# Binding an acidic, partly hydrophobic surface on acyl carrier protein

A surface that mixes carboxylates with exposed hydrophobic side chains poses a chemical problem. Covering the nonpolar groups is favorable, but taking water away from the neighboring charges is costly unless they find new partners. The target here, a bacterial acyl carrier protein, presents such a surface to an 89-residue minibinder. All structures and outcomes below come from a structural model, so they are plausible predictions that have not been checked by experiment.

Target sequence: MTREEIIQKVNSTLAEEFEVDESKISPEGAIKDVLSLDSLSLVDLVAVVNYTFKIKIPTEDLRKIETFNDLYDYIEQHAK

Starting binder sequence: SPEEVEANRQFAKLIAEYFRVQLQRYHRVRRKVRQGHLYSGEELEELKEKFRKLARKLIMLIILFYQRVPPDDIDLIRLLERYVEEFMQ

Two binder helices form the interface. Helix 1 lies against the target's Leu40, Val43 and Asp44 and reaches Thr59 and Leu62. Helix 2 runs from the target's Glu19, past Ala47 and Tyr51, to the loop holding Lys56 and Ile57. Each design makes one or more binder substitutions in the best design so far.

## Helix 1 beside the target's Leu40 and Asp44

Y18S replaces a binder tyrosine that rests against the target's Leu40, Ser41, Val43 and Asp44 and hydrogen bonds to Asp44. Predicted affinity rises sharply, and the substitution is kept. Serine preserves only the hydrogen bond. Contacts also shift along helix 2, where the binder's Met60 gains the target's Val48 and the binder's Lys57 loses its salt bridge to Asp44. The rigid ring may have kept the helices from settling against the target.

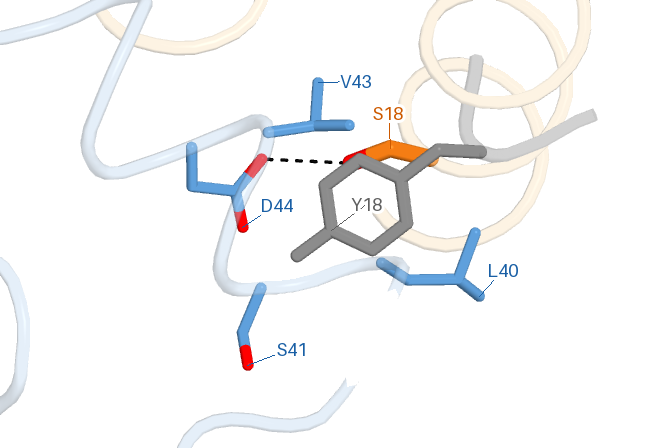
Y18S beside target Leu40, Ser41, Val43 and Asp44, with the old side chain in gray, the new one in orange and target residues in blue. Here and below, any dashes link polar atoms that lie close in one sampled model; the description keeps to bonds found in a majority of the models.

The binder's Val21 only grazes the target's Leu40, and V21F puts an aromatic ring there. The result is a large fall in predicted affinity, so valine stays. Phenylalanine finds no lasting contact with the target, which suggests that it adds bulk where the interface cannot use it.

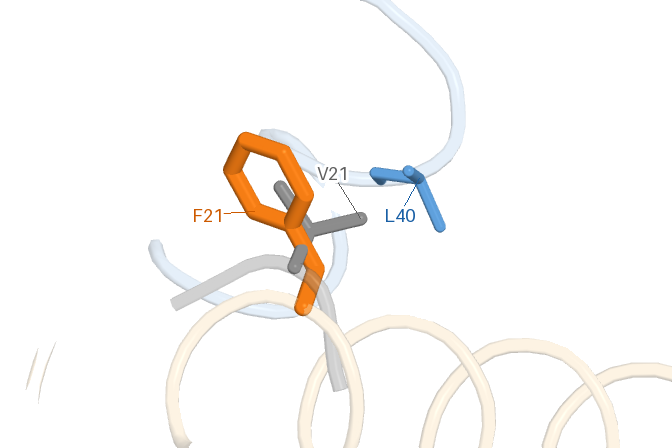
V21F near the target's Leu40.

L14F enlarges a binder leucine that lightly brushes the target's Ser39, Leu40 and Val43. Predicted affinity falls steeply, and leucine is retained. The model cannot place this binder with confidence, so there are no new contacts to interpret. One possibility is that the space is too tight for a ring.

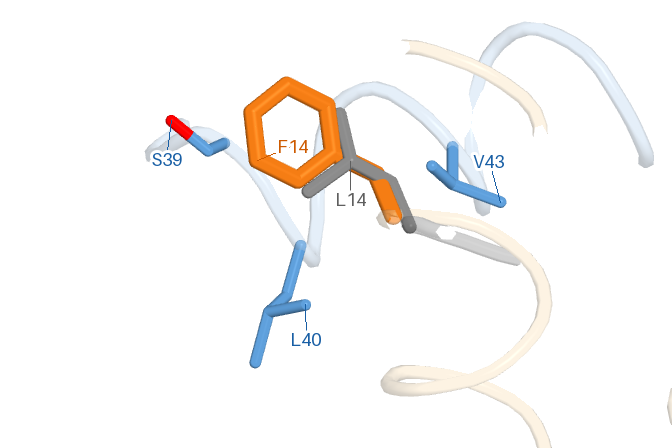
L14F with the target's Ser39, Leu40 and Val43.

## Helix 2 along the target's Ala47, Asn50 and Tyr51

The binder's Met60 lies against the target's Val48 and Tyr51. With M60Y, predicted affinity drops far below that of the best design so far, and methionine remains. The new tyrosine still meets Tyr51 but loses Val48. A flexible chain can probably fit against both residues in a way that a flat ring cannot.

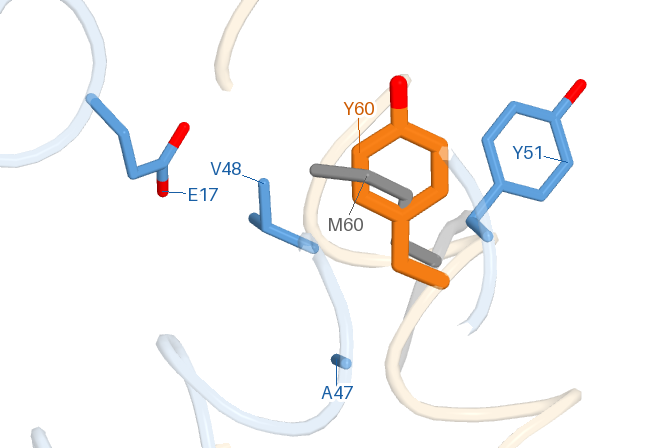
M60Y among the target's Glu17, Ala47, Val48 and Tyr51.

Q67M changes a binder glutamine that hydrogen bonds to the target's Asn50 and meets Lys56 through both packing and a backbone hydrogen bond. Predicted affinity falls heavily, and the design is set aside. No reliable bound arrangement emerges. Methionine is similar in length but lacks the amide, so losing the bond to Asn50 is a likely cause.

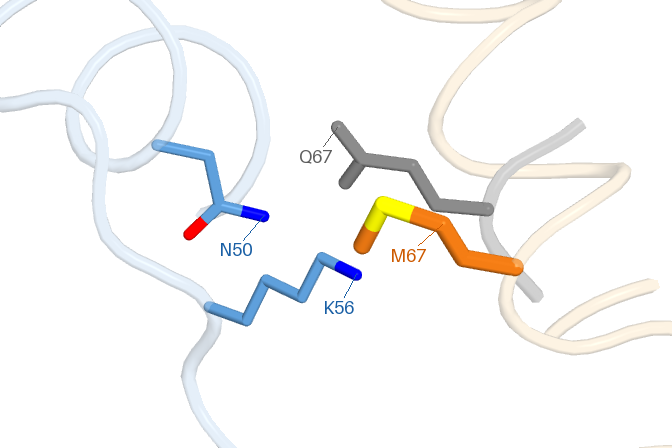
Q67M next to the target's Asn50 and Lys56.

K50E+L61R+L64A alters three binder positions together. Lys50 has no stable target contact, Leu61 skims the target's Val43, Asp44 and Ala47, and Leu64 sits on the target's Val46 and Ala47. A large fall in predicted affinity follows, and none of the three is kept. The binding geometry becomes uncertain. Trimming Leu64 could remove useful packing, Arg61 could crowd the interface, and Glu50 adds negative charge against an acidic target, but their effects cannot be separated.

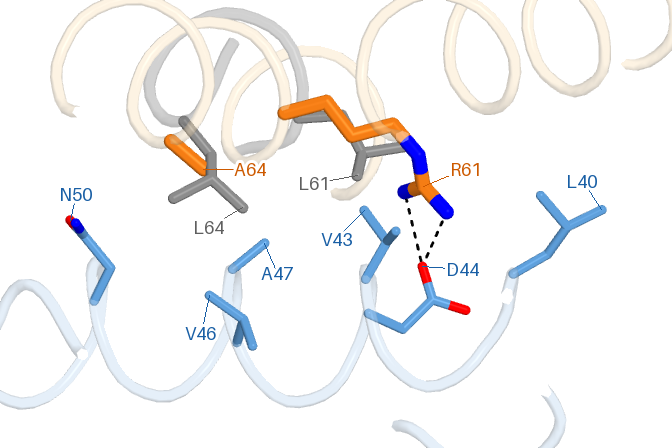
L61R and L64A with the target's Leu40, Val43, Asp44, Val46, Ala47 and Asn50.

## The acidic patch and its nonpolar border

S18R exchanges the binder serine that hydrogen bonds to the target's Asp44 for arginine. Predicted affinity rises, making this the best design so far. Arginine forms a salt bridge with Asp44 and lies along the target's Leu40 and Ser41. Size alone therefore seems not to have been tyrosine's problem: a long side chain can suit this position if it bends and ends in a positive charge.

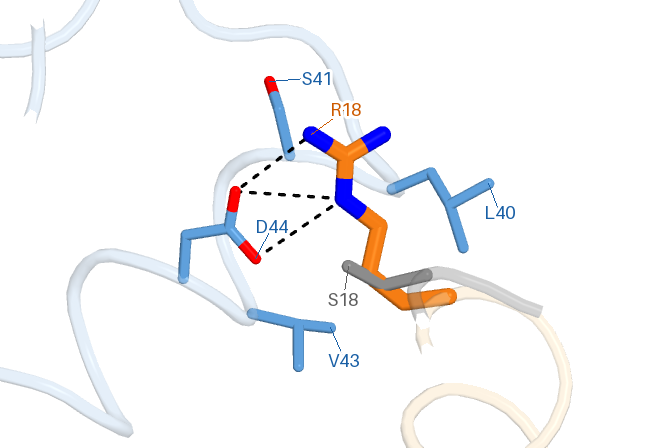
S18R beside the target's Leu40, Ser41, Val43 and Asp44.

M60V puts a short, branched residue in place of the binder methionine spanning the target's Val48 and Tyr51. Predicted affinity falls sharply, so Met60 is retained. Valine touches the target's Ala47 and Tyr51 but misses Val48, and the binder's Gln67 loses its hydrogen bond to the target's Asn50. The shorter reach may force helix 2 to sit differently.

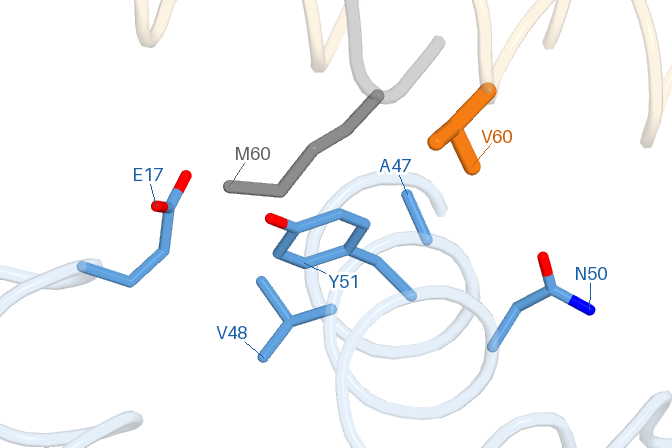
M60V with the target's Glu17, Ala47, Val48, Asn50 and Tyr51.

The binder's Lys53 now forms a salt bridge with the target's Glu16, and K53R changes the group that carries the charge. Predicted affinity is essentially unchanged, and the substitution is not adopted. Arginine leans on Glu16 and pairs with the target's Glu19, while the binder's Arg56 picks up a salt bridge to Glu16. These exposed ion pairs appear to be roughly interchangeable.

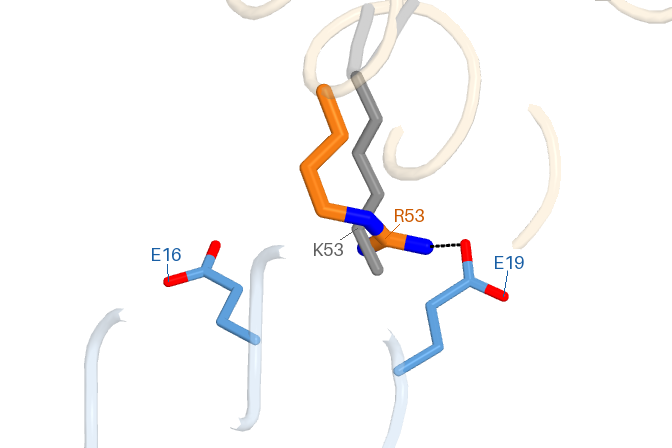
K53R near the target's Glu16 and Glu19.

K57M removes the charge from a binder lysine that touches the target's Glu17 and hydrogen bonds to its backbone. This brings a rise in predicted affinity and is carried forward. Methionine settles against the target's Asp44, the binder's Gln22 gains a hydrogen bond to that aspartate, and the binder's Arg18 extends its packing to the target's Val43. With Arg18 already pairing with Asp44, a neutral side chain may fill the adjacent space at a lower cost in desolvation.

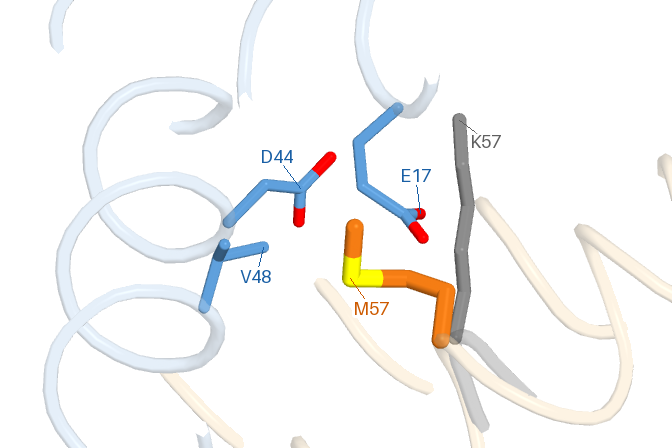
K57M among the target's Glu17, Asp44 and Val48.

## The central face around the target's Val43 and Val48

The binder's Phe11 nestles among the target's Val43, Val46 and Leu62. F11L keeps the position hydrophobic while making it smaller. Predicted affinity falls by a wide margin, and phenylalanine stays. The model gives no dependable complex, but a reasonable inference is that leucine cannot cover this patch as the broad ring does.

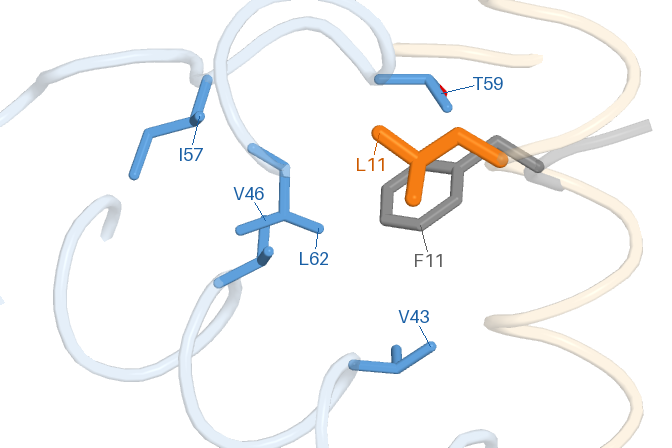
F11L with the target's Val43, Val46, Ile57, Thr59 and Leu62.

M60I places a branched side chain of similar volume where the binder's methionine meets the target's Val48 and Tyr51. The fall in predicted affinity is large, and the design is dropped. Like valine, isoleucine contacts the target's Ala47 and Tyr51. All three replacements for Met60 lose Val48, which points to a need for unbranched reach as well as hydrophobicity.

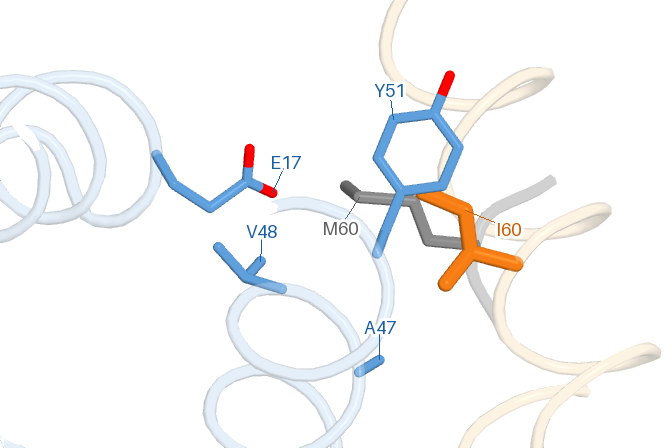
M60I beside the target's Glu17, Ala47, Val48 and Tyr51.

R18S shortens the binder arginine that now covers the target's Leu40, Ser41, Val43 and Asp44 and forms a salt bridge with Asp44. Predicted affinity falls steeply, so Arg18 remains. Serine touches Val43 and hydrogen bonds to Asp44, but supplies neither the charge nor the wider packing, which probably explains the loss. The same serine outperformed tyrosine earlier, so a residue's value has to be judged against what it replaces.

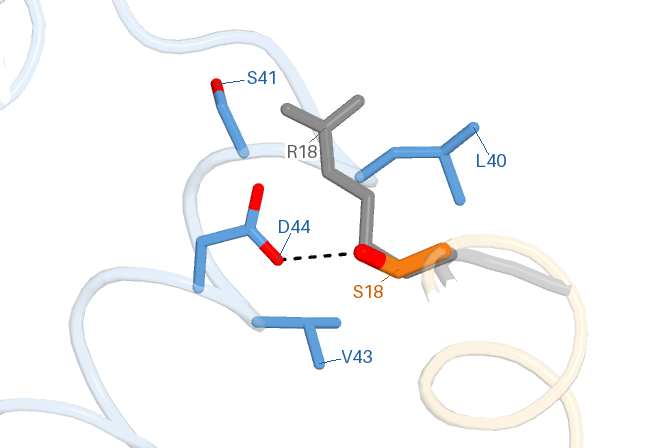
R18S with the target's Leu40, Ser41, Val43 and Asp44.

## The target's loops and the polar rim

A16V+K53R+R68Y combines substitutions at three separate binder sites. Ala16 makes no persistent target contact. Lys53 touches the target's Glu16, hydrogen bonds to its backbone and forms a salt bridge with Glu19, while Arg68 hydrogen bonds to the backbone of the target's Ile57. Predicted affinity rises, and all three are kept.

Val16 still has no stable target contact, and Arg53 lies against the target's Glu17 and Glu19, keeping the salt bridge. Tyr68 preserves the bond to Ile57 and adds packing against the target's Lys56. Replacing a positive charge with a ring beside that lysine is chemically sensible, and K53R alone made little difference earlier. Even so, no design isolates R68Y or A16V, so the gain belongs to the combination.

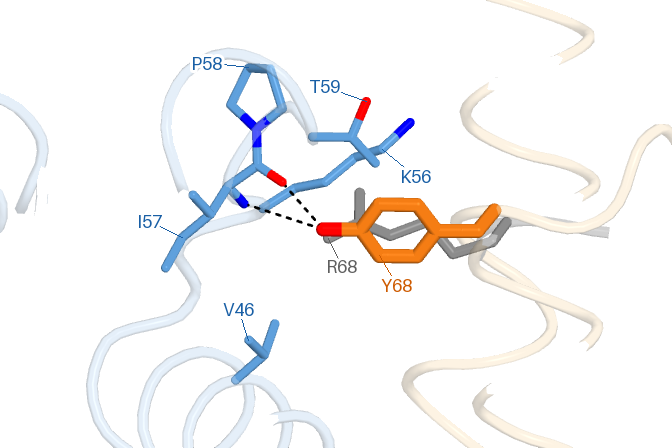
R68Y near the target's Val46, Lys56, Ile57, Pro58 and Thr59.

N8I makes a polar binder position hydrophobic, at a point where asparagine has only glancing contact with the target's Lys56 and Thr59. Predicted affinity falls greatly, and Asn8 is retained. The variant cannot be positioned reliably, and such light contacts do not explain the loss. Asn8 does hydrogen bond to Thr59 in some other designs, so a small polar group may suit this edge.

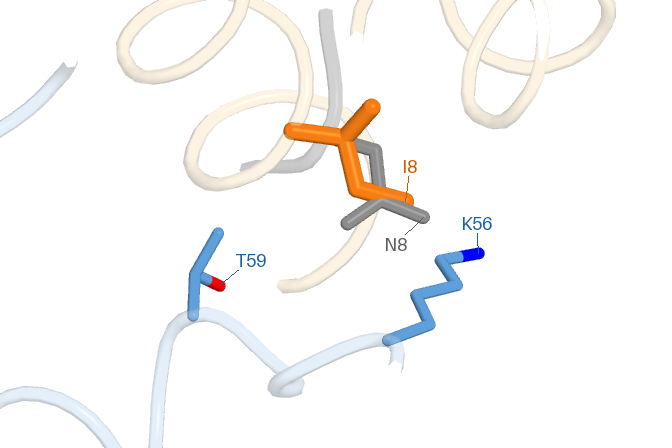
N8I laid onto the earlier design's pose, with the target's Lys56 and Thr59.

The binder's Gln22 hydrogen bonds to the target's Asp44, and Q22H swaps its amide for an imidazole. Predicted affinity holds about level, so glutamine stays. Histidine keeps the hydrogen bond and also rests against Asp44, suggesting that either donor serves here.

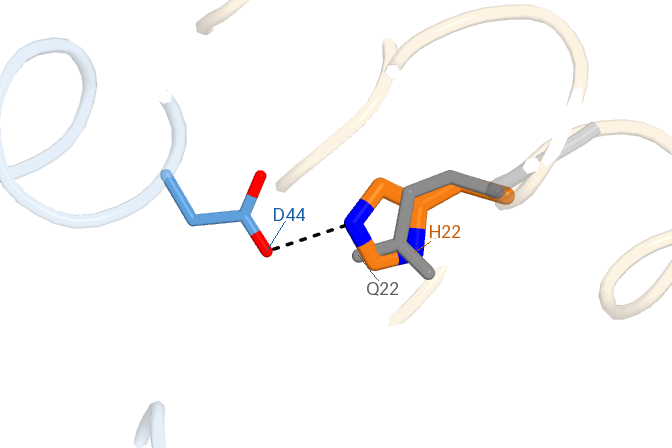
Q22H beside the target's Asp44.

## The whole interface

The best design overall is the one produced by A16V+K53R+R68Y. It differs from the start by A16V+Y18R+K53R+K57M+R68Y, its predicted affinity is far higher, and its interface is modelled with confidence.

Final binder sequence: SPEEVEANRQFAKLIVERFRVQLQRYHRVRRKVRQGHLYSGEELEELKEKFRRLARMLIMLIILFYQYVPPDDIDLIRLLERYVEEFMQ

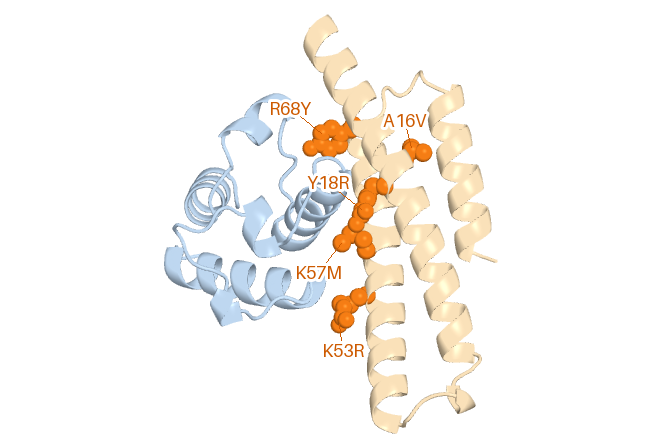
The final complex, with the target in pale blue, the binder in pale orange and side chains that differ from the start as orange spheres.

The predictions favor a binder with closely fitted hydrophobic side chains at the center. Binder position 11 suits an aromatic ring over the target's Val43, Val46 and Leu62, and position 60 suits a flexible methionine reaching the target's Val48 and Tyr51. The binder's Ile15, Ile63 and Leu64 extend this packing, although none is tested alone.

Around the target's Asp44, the favored binder arrangement is arginine at 18, a hydrogen bond donor at 22 and neutral methionine at 57. Either lysine or arginine at binder position 53 can serve the acidic rim. At the other end, the binder's Gln67 offers an amide to the target's Asn50, and its Tyr68, favored as part of a combination, fits the target's Lys56 and Ile57 loop.

On the binder, the predictions argue against phenylalanine at 14 or 21, tyrosine or serine at 18, leucine at 11, branched or aromatic residues at 60, and hydrophobic replacements for the amides at 8 and 67. Acidic as this target is, they favor positive charge where it can pair well with a carboxylate, with nonpolar side chains of matching shape alongside.